Redesigning an antibody Fv against a fungal 20S proteasome chaperone domain

The target, a 20S proteasome chaperone domain-containing protein from Sordariomyceta: MANSTIALSQSELDVVRPIELSFALPRSYGTRIYLRLTIRAKFILLFLTTAQDGDSVAASLGSFVFALPDHLNPGQSISTPLYIDKPSLDFSSRLAKFLARKYGKAVYVGNSISFASTGMGGTVEEELEGFKKVVDVVTHHLNHEQK

The starting antibody Fv: VH: EVQLVESGGGLIQPGGSLRLSCAASGLTISLNSMSWVRQAPGKGLEWVSVIGRRGKTYYADSVKGRFTISRDNSKNTLYLQMNSLRAEDTAVYYCARLTFSYDSWGQGTLVTVSS VL: DIQMTQSPSSLSASVGDRVTITCQASQDIYAILNWYQQKPGKAPKLLIYDADTLKTGVPSRFSGSGSGTDFTFTISSLQPEDIATYYCQQGKDYPRTFGQGTRLEIK

Folding the sequences together gives this model.
């Protein structure tokens, strides 16, 4: 009698599901950031976009950046843009590299956040507040995935 | 080739007023957050003020109520109106573009506040 | 306000030496930490942003590292043209604050 069944642990099943959240930008009524976060043992996958209230969320990739911690130079990270959308590249790279350094994991960030409907982004203050809020939300969930 | 050129510095007595100008080329003032940063002789760098692309302004506490940042988009020029000047305002004043960093700088204009 | 403390205040080194400057923030600034070079009589020049990201056109002998509150700037092999004062600066909050500077000289 052979038993070849592979059983998945409950904790492995729990981490398969992505975390999906949205939140309002503090100074832009009617604009929300949508976040999809997938957490695995060896990597983090994060997608970010914005949409106006009342609109369907458009599936836009924006920049897609991969980052790794630099184990040869602690406190540094290496990033490689996998797809470049210039208005969103710096935000995506900053976030991916920060998370890679902080959590010691490979990080993928796909980001199409727009702080202005037509342009290269909003004010520095809007971008900075958006970045800080994304970091706070993401790190809150990453810290609570300790099992 | 971004160029930022400050002007309007000089010698002024305490309590006086000056207006600094920053003319930009290769960069559109109205599409960027623009900042003034100052450096007292032999001292470090100090942020003074910023105006965002939508016109919102912020000031260091040391200058709040005395200095006003503004811009003229038709002339592509940034301004700093400095009133009620004090000796501690003596510095080189730099115009700079602000992202999450100061990635473009002018060469500065010297303001000396002395009796 | 976020205070930025650099160490050392001044430093002498020989051409080819490895040079290290540290910067400490009084609170968590994530990695929104910039390094500037200022040569005598000149405006500051951005070298490194976001703690470890080299600005385009900056020589690879310059590097940065760190996150949170503790940051390091390194010149791997000092060159004569690197004589300058170096500043760290946090971009997380207003007021934007700078370290007091590190004056670097060649022996």
């Amino acid at each position: 009698m052979a038993n070849s069944t592979i059983a998945l642990s409950q904790s492995e099943l729990d981490v398969v599901r992505p975390i999906e959240l949205s939140f309002a930008l503090p100074r832009s009524y009617g604009t929300r950031i949508y976040l999809r976060l997938t957490i695995r043992a060896k990597f983090i996958l994060l997608f970010l976009t914005t949409a106006q209230d009342g609109d369907s969320v458009a599936a836009s990739l924006g920049s897609f950046v991969f980052a790794l911690p630099d184990h040869l130079n602690p406190g540094q990270s290496i990033s490689t843009p996998l797809y470049i959308d210039k208005p969103s590249l710096d935000f995506s790279s900053r976030l991916a590299k920060f998370l890679a350094r902080k959590y010691g994991k490979a990080v993928y960030v796909g980001n199409s956040i727009s702080f202005a409907s037509t342009g290269m982004g909003g004010t520095v203050e809007e971008e900075l507040e958006g970045f800080k809020k994304v970091v706070d939300v993401v790190t809150h969930h990453l810290n609570h995935e300790q099992k | 080739e971004v160029q930022l050129v400050e002007s309007g510095g000089g010698l002024i007595q305490p309590g006086g007023s000056l207006r600094l100008s920053c003319a930009a080329s290769g960069l559109t003032i109205s599409l960027n957050s623009m900042s003034w940063v100052r450096q007292a002789p032999g001292k470090g760098l100090e942020w003074v003020s910023v105006i965002g692309r939508r016109g919102k302004t912020y000031y260091a506490d040391s200058v709040k109520g005395r200095f006003t940042i503004s811009r003229d988009n038709s002339k592509n020029t940034l301004y700093l109106q400095m009133n009620s000047l004090r000796a501690e305002d003596t510095a080189v004043y730099y115009c700079a573009r602000l992202t999450f960093s100061y990635d473009s700088w002018g060469q500065g204009t010297l303001v000396t506040v002395s009796s | 306000d976020i205070q930025m403390t650099q160490s050392p205040s001044s430093l002498s080194a020989s051409v080819g030496d490895r040079v290290t400057i540290t910067c400490q923030a009084s609170q968590d600034i994530y990695a929104i930490l910039n390094w500037y070079q200022q040569k005598p009589g000149k405006a500051p020049k951005l070298l490194i942003y976001d703690a470890d990201t080299l600005k385009t056109g900056v020589p690879s002998r310059f590097s940065g590292s760190g996150s949170g509150t503790d940051f390091t700037f390194t010149i791997s092999s000092l060159q004569p043209e690197d004589i300058a004062t170096y500043y760290c600066q946090q971009g997380k909050d207003y007021p934007r604050t700078f370290g007091q500077g590190t004056r670097l000289e060649i022996k």

Antibody residues are marked HC (heavy chain) or LC (light chain), target residues carry no prefix, and numbering is sequential along each chain. All structures and effects on binding are a prediction model's presumably reasonable guesses, not measurements.

The site is mostly helical. Nonpolar F91, F98, V124, L128, F131 and V135 lie among basic R94, K97, R101 and K132 and acidic E125, E126, E127 and D136, with loops around G75 and G121 alongside.

Step 1. LC D52Y, in CDR-L2, is predicted to bind far more weakly than the starting design. The aspartate forms salt bridges with K97 and R101 and hydrogen bonds with S77. Tyrosine is bulky and neutral, so it cannot supply that charge pairing, and the model no longer places the antibody reliably.

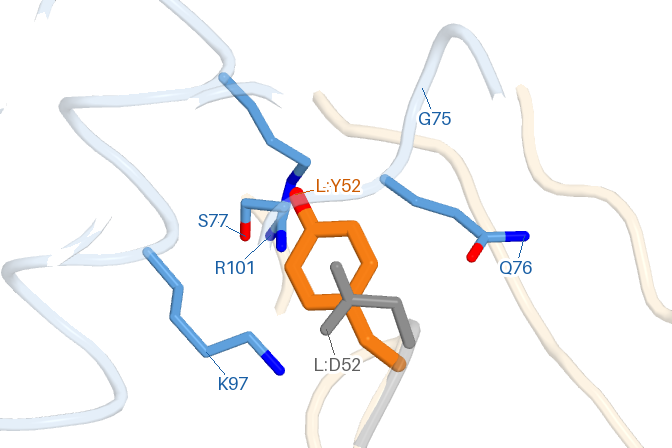
LC D52Y overlaid on the earlier pose near S77, K97 and R101, with the old side chain gray, the new one orange and target residues blue. Here and below, any dashes link polar atoms that lie close in one sampled model; the description keeps to bonds found in a majority of the models.

Step 2. HC Y58I, in CDR-H2, ranks far lower than the start. The tyrosine rests against E125, whereas the isoleucine variant has no dependable binding mode. A shorter, branched side chain probably cannot reproduce the ring's reach.

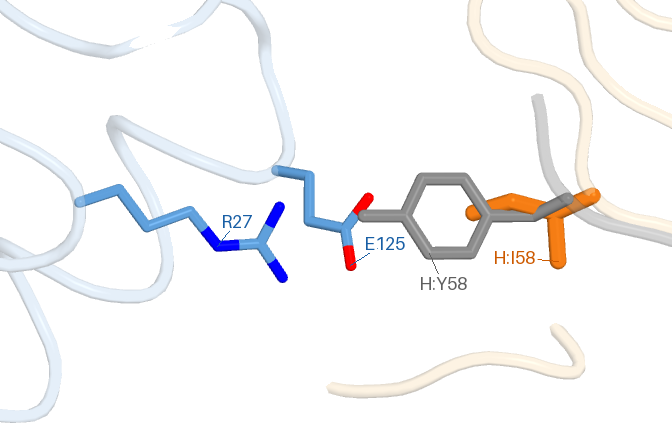
HC Y58I with target R27 and E125.

Step 3. HC S33P, in CDR-H1, is computed to be strongly unfavorable. Serine sits against V124, but with proline the docking becomes uncertain. Proline restricts the backbone and removes its amide hydrogen, which may distort the loop.

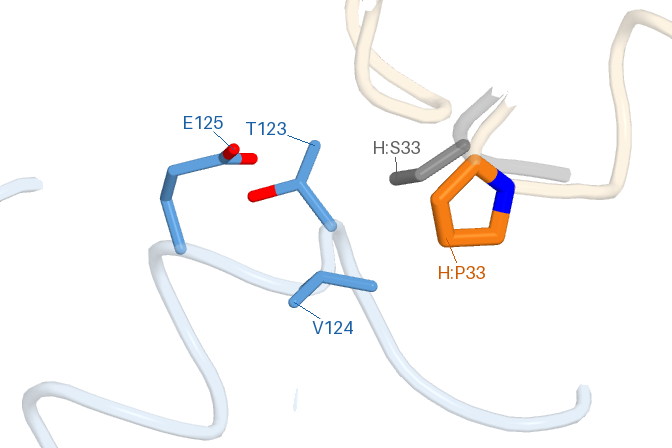
HC S33P overlaid on the earlier pose beside T123, V124 and E125.

Step 4. LC Y30Q, in CDR-L1, is expected to reduce affinity sharply. Tyrosine lies against F98, K132 and V135 and hydrogen bonds to D136. Glutamine can also form hydrogen bonds, yet no convincing complex emerges, suggesting that the ring's packing matters.

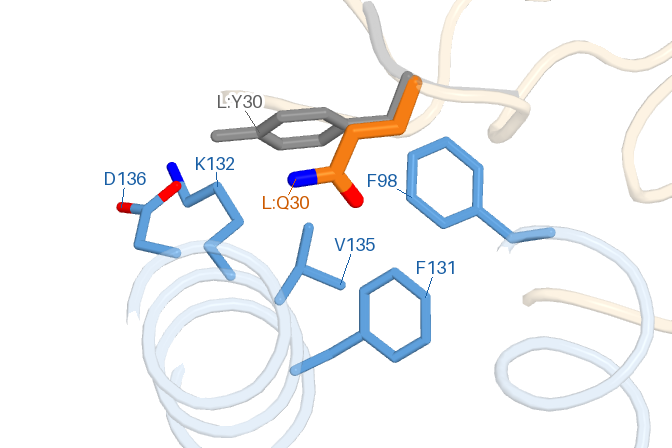
LC Y30Q overlaid on the earlier pose near F98, K132, V135 and D136.

Step 5. LC I32L, in CDR-L1, ranks higher and becomes the best design so far. Both isomers touch F131, so moving the branch point may simply adjust the nonpolar fit. Elsewhere, HC R53 trades a contact with G122 for a hydrogen bond to the M120 backbone, and HC F100 loses contact with F131.

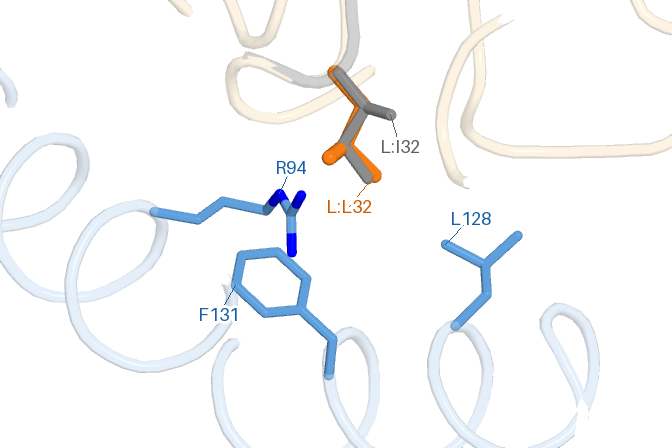
LC I32L with target R94, L128 and F131.

Step 6. LC Y30D, added to the design carrying LC L32, is predicted to bind much more weakly. The tyrosine's contacts give way to an unresolved interface. Aspartate offers little surface to F98 and V135, and its charge may repel D136.

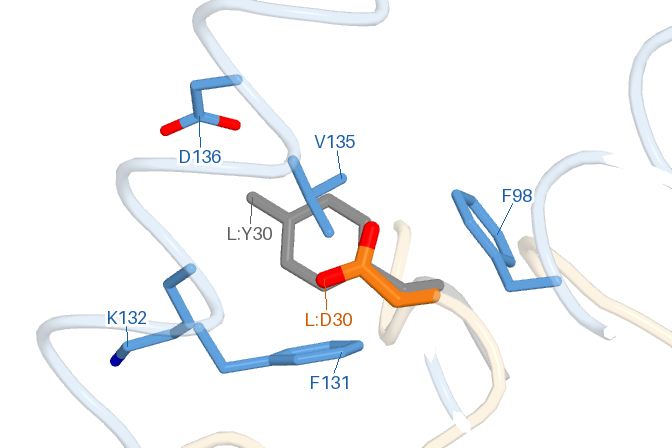
LC Y30D superposed on the earlier pose near F98, K132, V135 and D136.

Step 7. LC Y30G ranks far below the best design so far. Glycine removes the side chain that reached from F98 to D136, and the antibody's placement is again uncertain. Taken together, the glutamine, aspartate and glycine results point to loss of the aromatic ring as the shared problem.

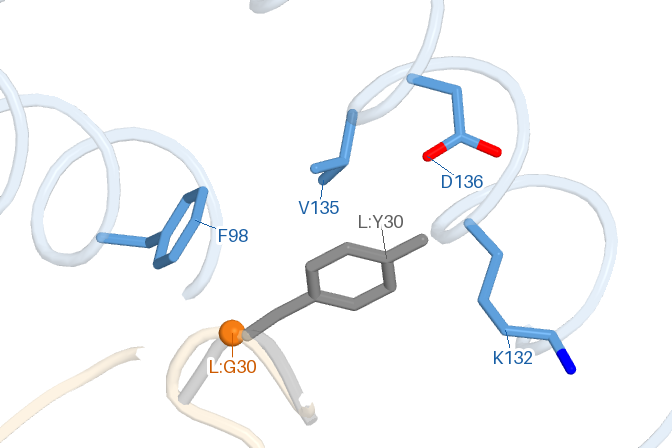
LC Y30G overlaid on the earlier pose with F98, K132, V135 and D136.

Step 8. LC A31E, in CDR-L1, is computed to be highly unfavorable. Alanine touches F98, while glutamate gives that up for a salt bridge with R101. LC L32 shifts from F131 to R94, LC Y30 leaves K132, and LC D52 loses its bond to the S77 backbone. Accommodating the long side chain may cost more than the new charge pair returns.

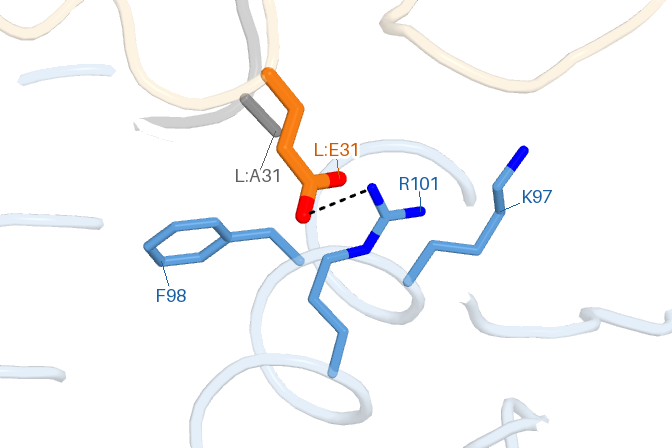
LC A31E with target K97, F98 and R101.

Step 9. HC F100W, in CDR-H3, together with LC A31D is expected to enhance affinity, and both replacements are carried forward. Tryptophan keeps phenylalanine's contacts with R94, E127 and L128, adds F91 and F131, and hydrogen bonds to E127. Aspartate, shorter than glutamate, pairs with R101 while preserving alanine's contact with F98. Both look useful, but neither is tested alone, so the credit cannot be divided.

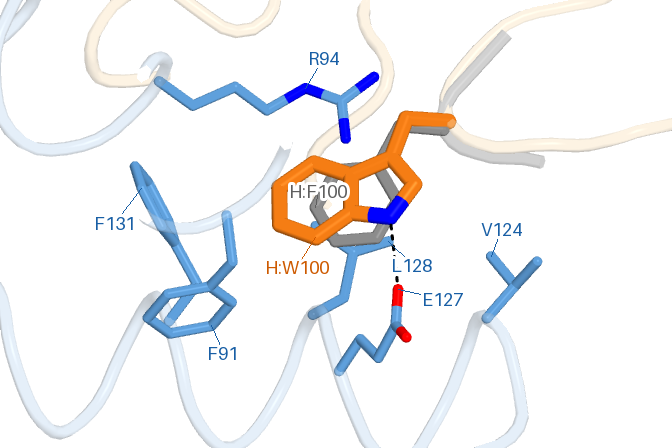
HC F100W among target F91, R94, E127, L128 and F131.

Step 10. LC D52W with LC G91L ranks far lower than the best design so far. No trustworthy arrangement of the complex is found. Tryptophan, like tyrosine earlier, removes the charge that pairs with K97 and R101. The CDR-L3 glycine only grazes L128, and leucine may crowd that space. Either replacement could be responsible.

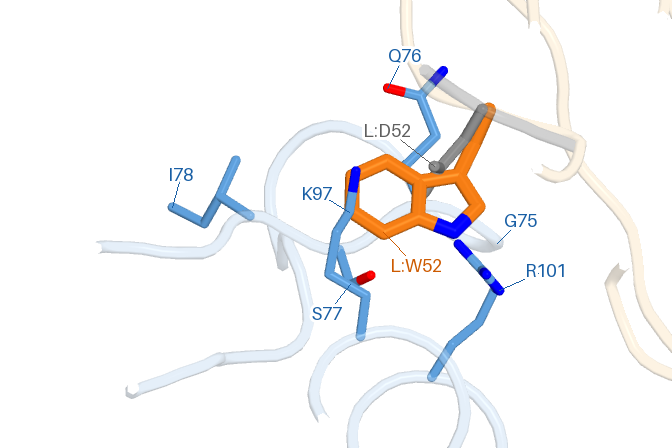
LC D52W superposed on the earlier pose near Q76, S77, K97 and R101.

Step 11. HC G52Y with LC L32F is predicted to bind far more weakly. Beforehand, the CDR-H2 glycine just brushes E125 and the leucine rests on F131; afterward, the binding mode is too uncertain to read. One or both rings may be too large for the available room.

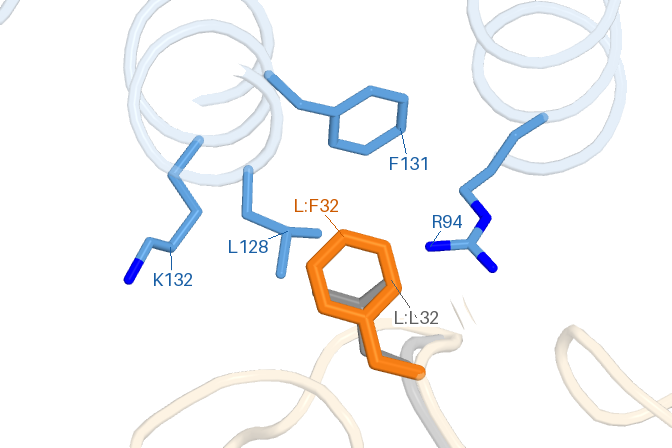
LC L32F with target R94, L128, F131 and K132.

Step 12. LC Y94N with LC R96I, both in CDR-L3, is expected to reduce affinity greatly. The tyrosine lies against E125 and hydrogen bonds to it, and the arginine lightly touches V124 and L128. Neither new residue keeps a consistent hold on the target. HC Y58 also leaves E125, and HC R53 loses bonds to the G121 and G122 backbones, losses that new contacts with T123 and V124 apparently do not offset.

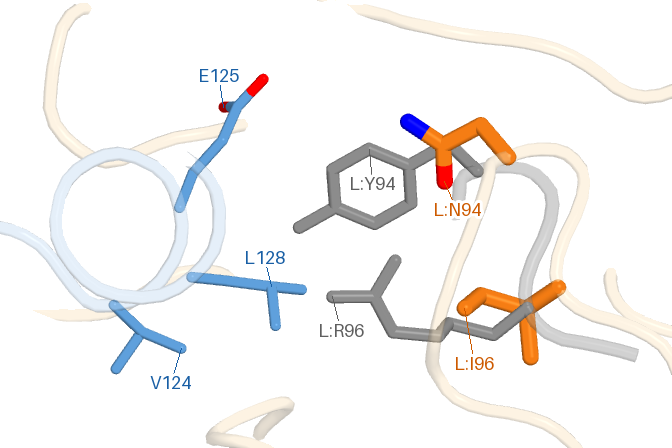
LC Y94N and LC R96I with target V124, E125 and L128.

Step 13. HC Y58M with LC D31S is computed to be strongly unfavorable. Methionine does not maintain tyrosine's contact with E125. Serine still touches F98 but reduces the R101 salt bridge to a hydrogen bond, and HC W100 loses its bond to E127. The result fits a preference for tyrosine at HC 58, although the two effects cannot be separated.

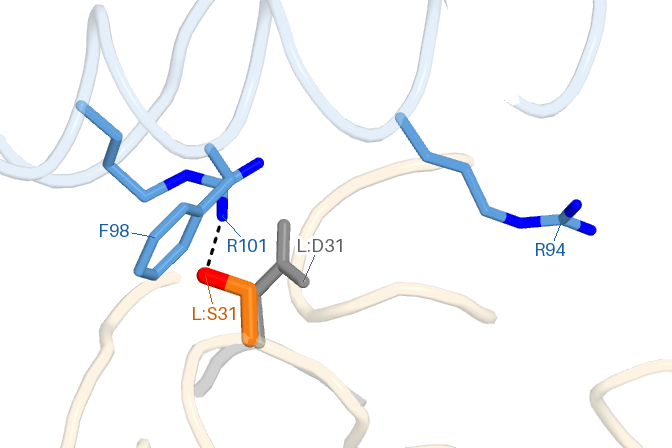
LC D31S with target R94, F98 and R101.

Step 14. LC I29T, in CDR-L1, is predicted to bind more tightly than the design from step 9 and is kept. Neither residue makes lasting contact with the target, so direct contacts do not explain the gain. The loop may settle differently: LC Y30 moves its packing from F98 to D136, and LC L32 reaches R94. Farther away, HC R53 picks up T123.

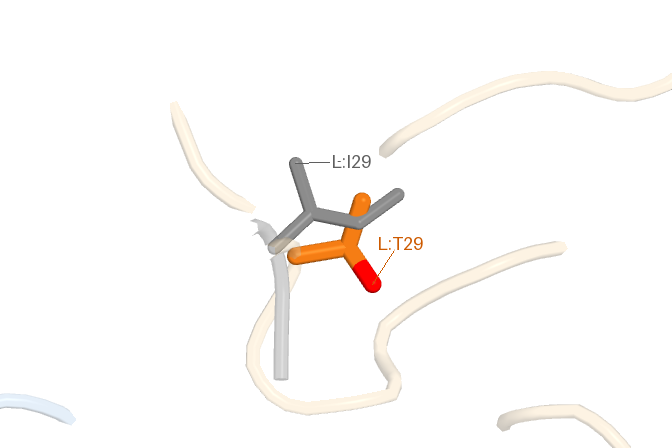
LC I29T, with no target residue near enough to draw.

The best design overall combines HC F100W with LC I29T, LC A31D and LC I32L, and ranks far higher than the start.

Its sequence: VH: EVQLVESGGGLIQPGGSLRLSCAASGLTISLNSMSWVRQAPGKGLEWVSVIGRRGKTYYADSVKGRFTISRDNSKNTLYLQMNSLRAEDTAVYYCARLTWSYDSWGQGTLVTVSS VL: DIQMTQSPSSLSASVGDRVTITCQASQDTYDLLNWYQQKPGKAPKLLIYDADTLKTGVPSRFSGSGSGTDFTFTISSLQPEDIATYYCQQGKDYPRTFGQGTRLEIK

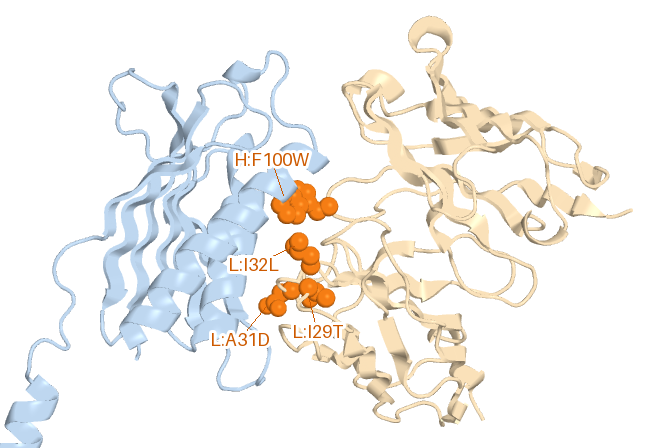
The final complex, with the target pale blue, the antibody pale orange and side chains that differ from the start as orange spheres.

Against this target, the predictions favor short acidic side chains facing the basic helix: LC D50 at R94, LC D52 at K97 and R101, and LC D31 at R101. On the nonpolar surface they favor leucine at LC 32 against F131, tyrosine at LC 30 over V135 and D136, and tryptophan at HC 100 across F91, L128 and F131, though HC W100 and LC D31 are supported only as a pair. Around E125, the preferred design keeps tyrosines at HC 58 and LC 94 and a small serine at HC 33, while HC R53 and HC R54 bond to the backbone around G121 and HC R54 pairs with E126.

The predictions argue against stripping the interface tyrosines, exchanging LC D52 for an aromatic residue, or placing proline at HC 33. Less certainly, they discourage extra bulk at HC 52, LC 32 and LC 91. They also disfavor glutamate at LC 31, where a new salt bridge comes at the expense of the surrounding fit.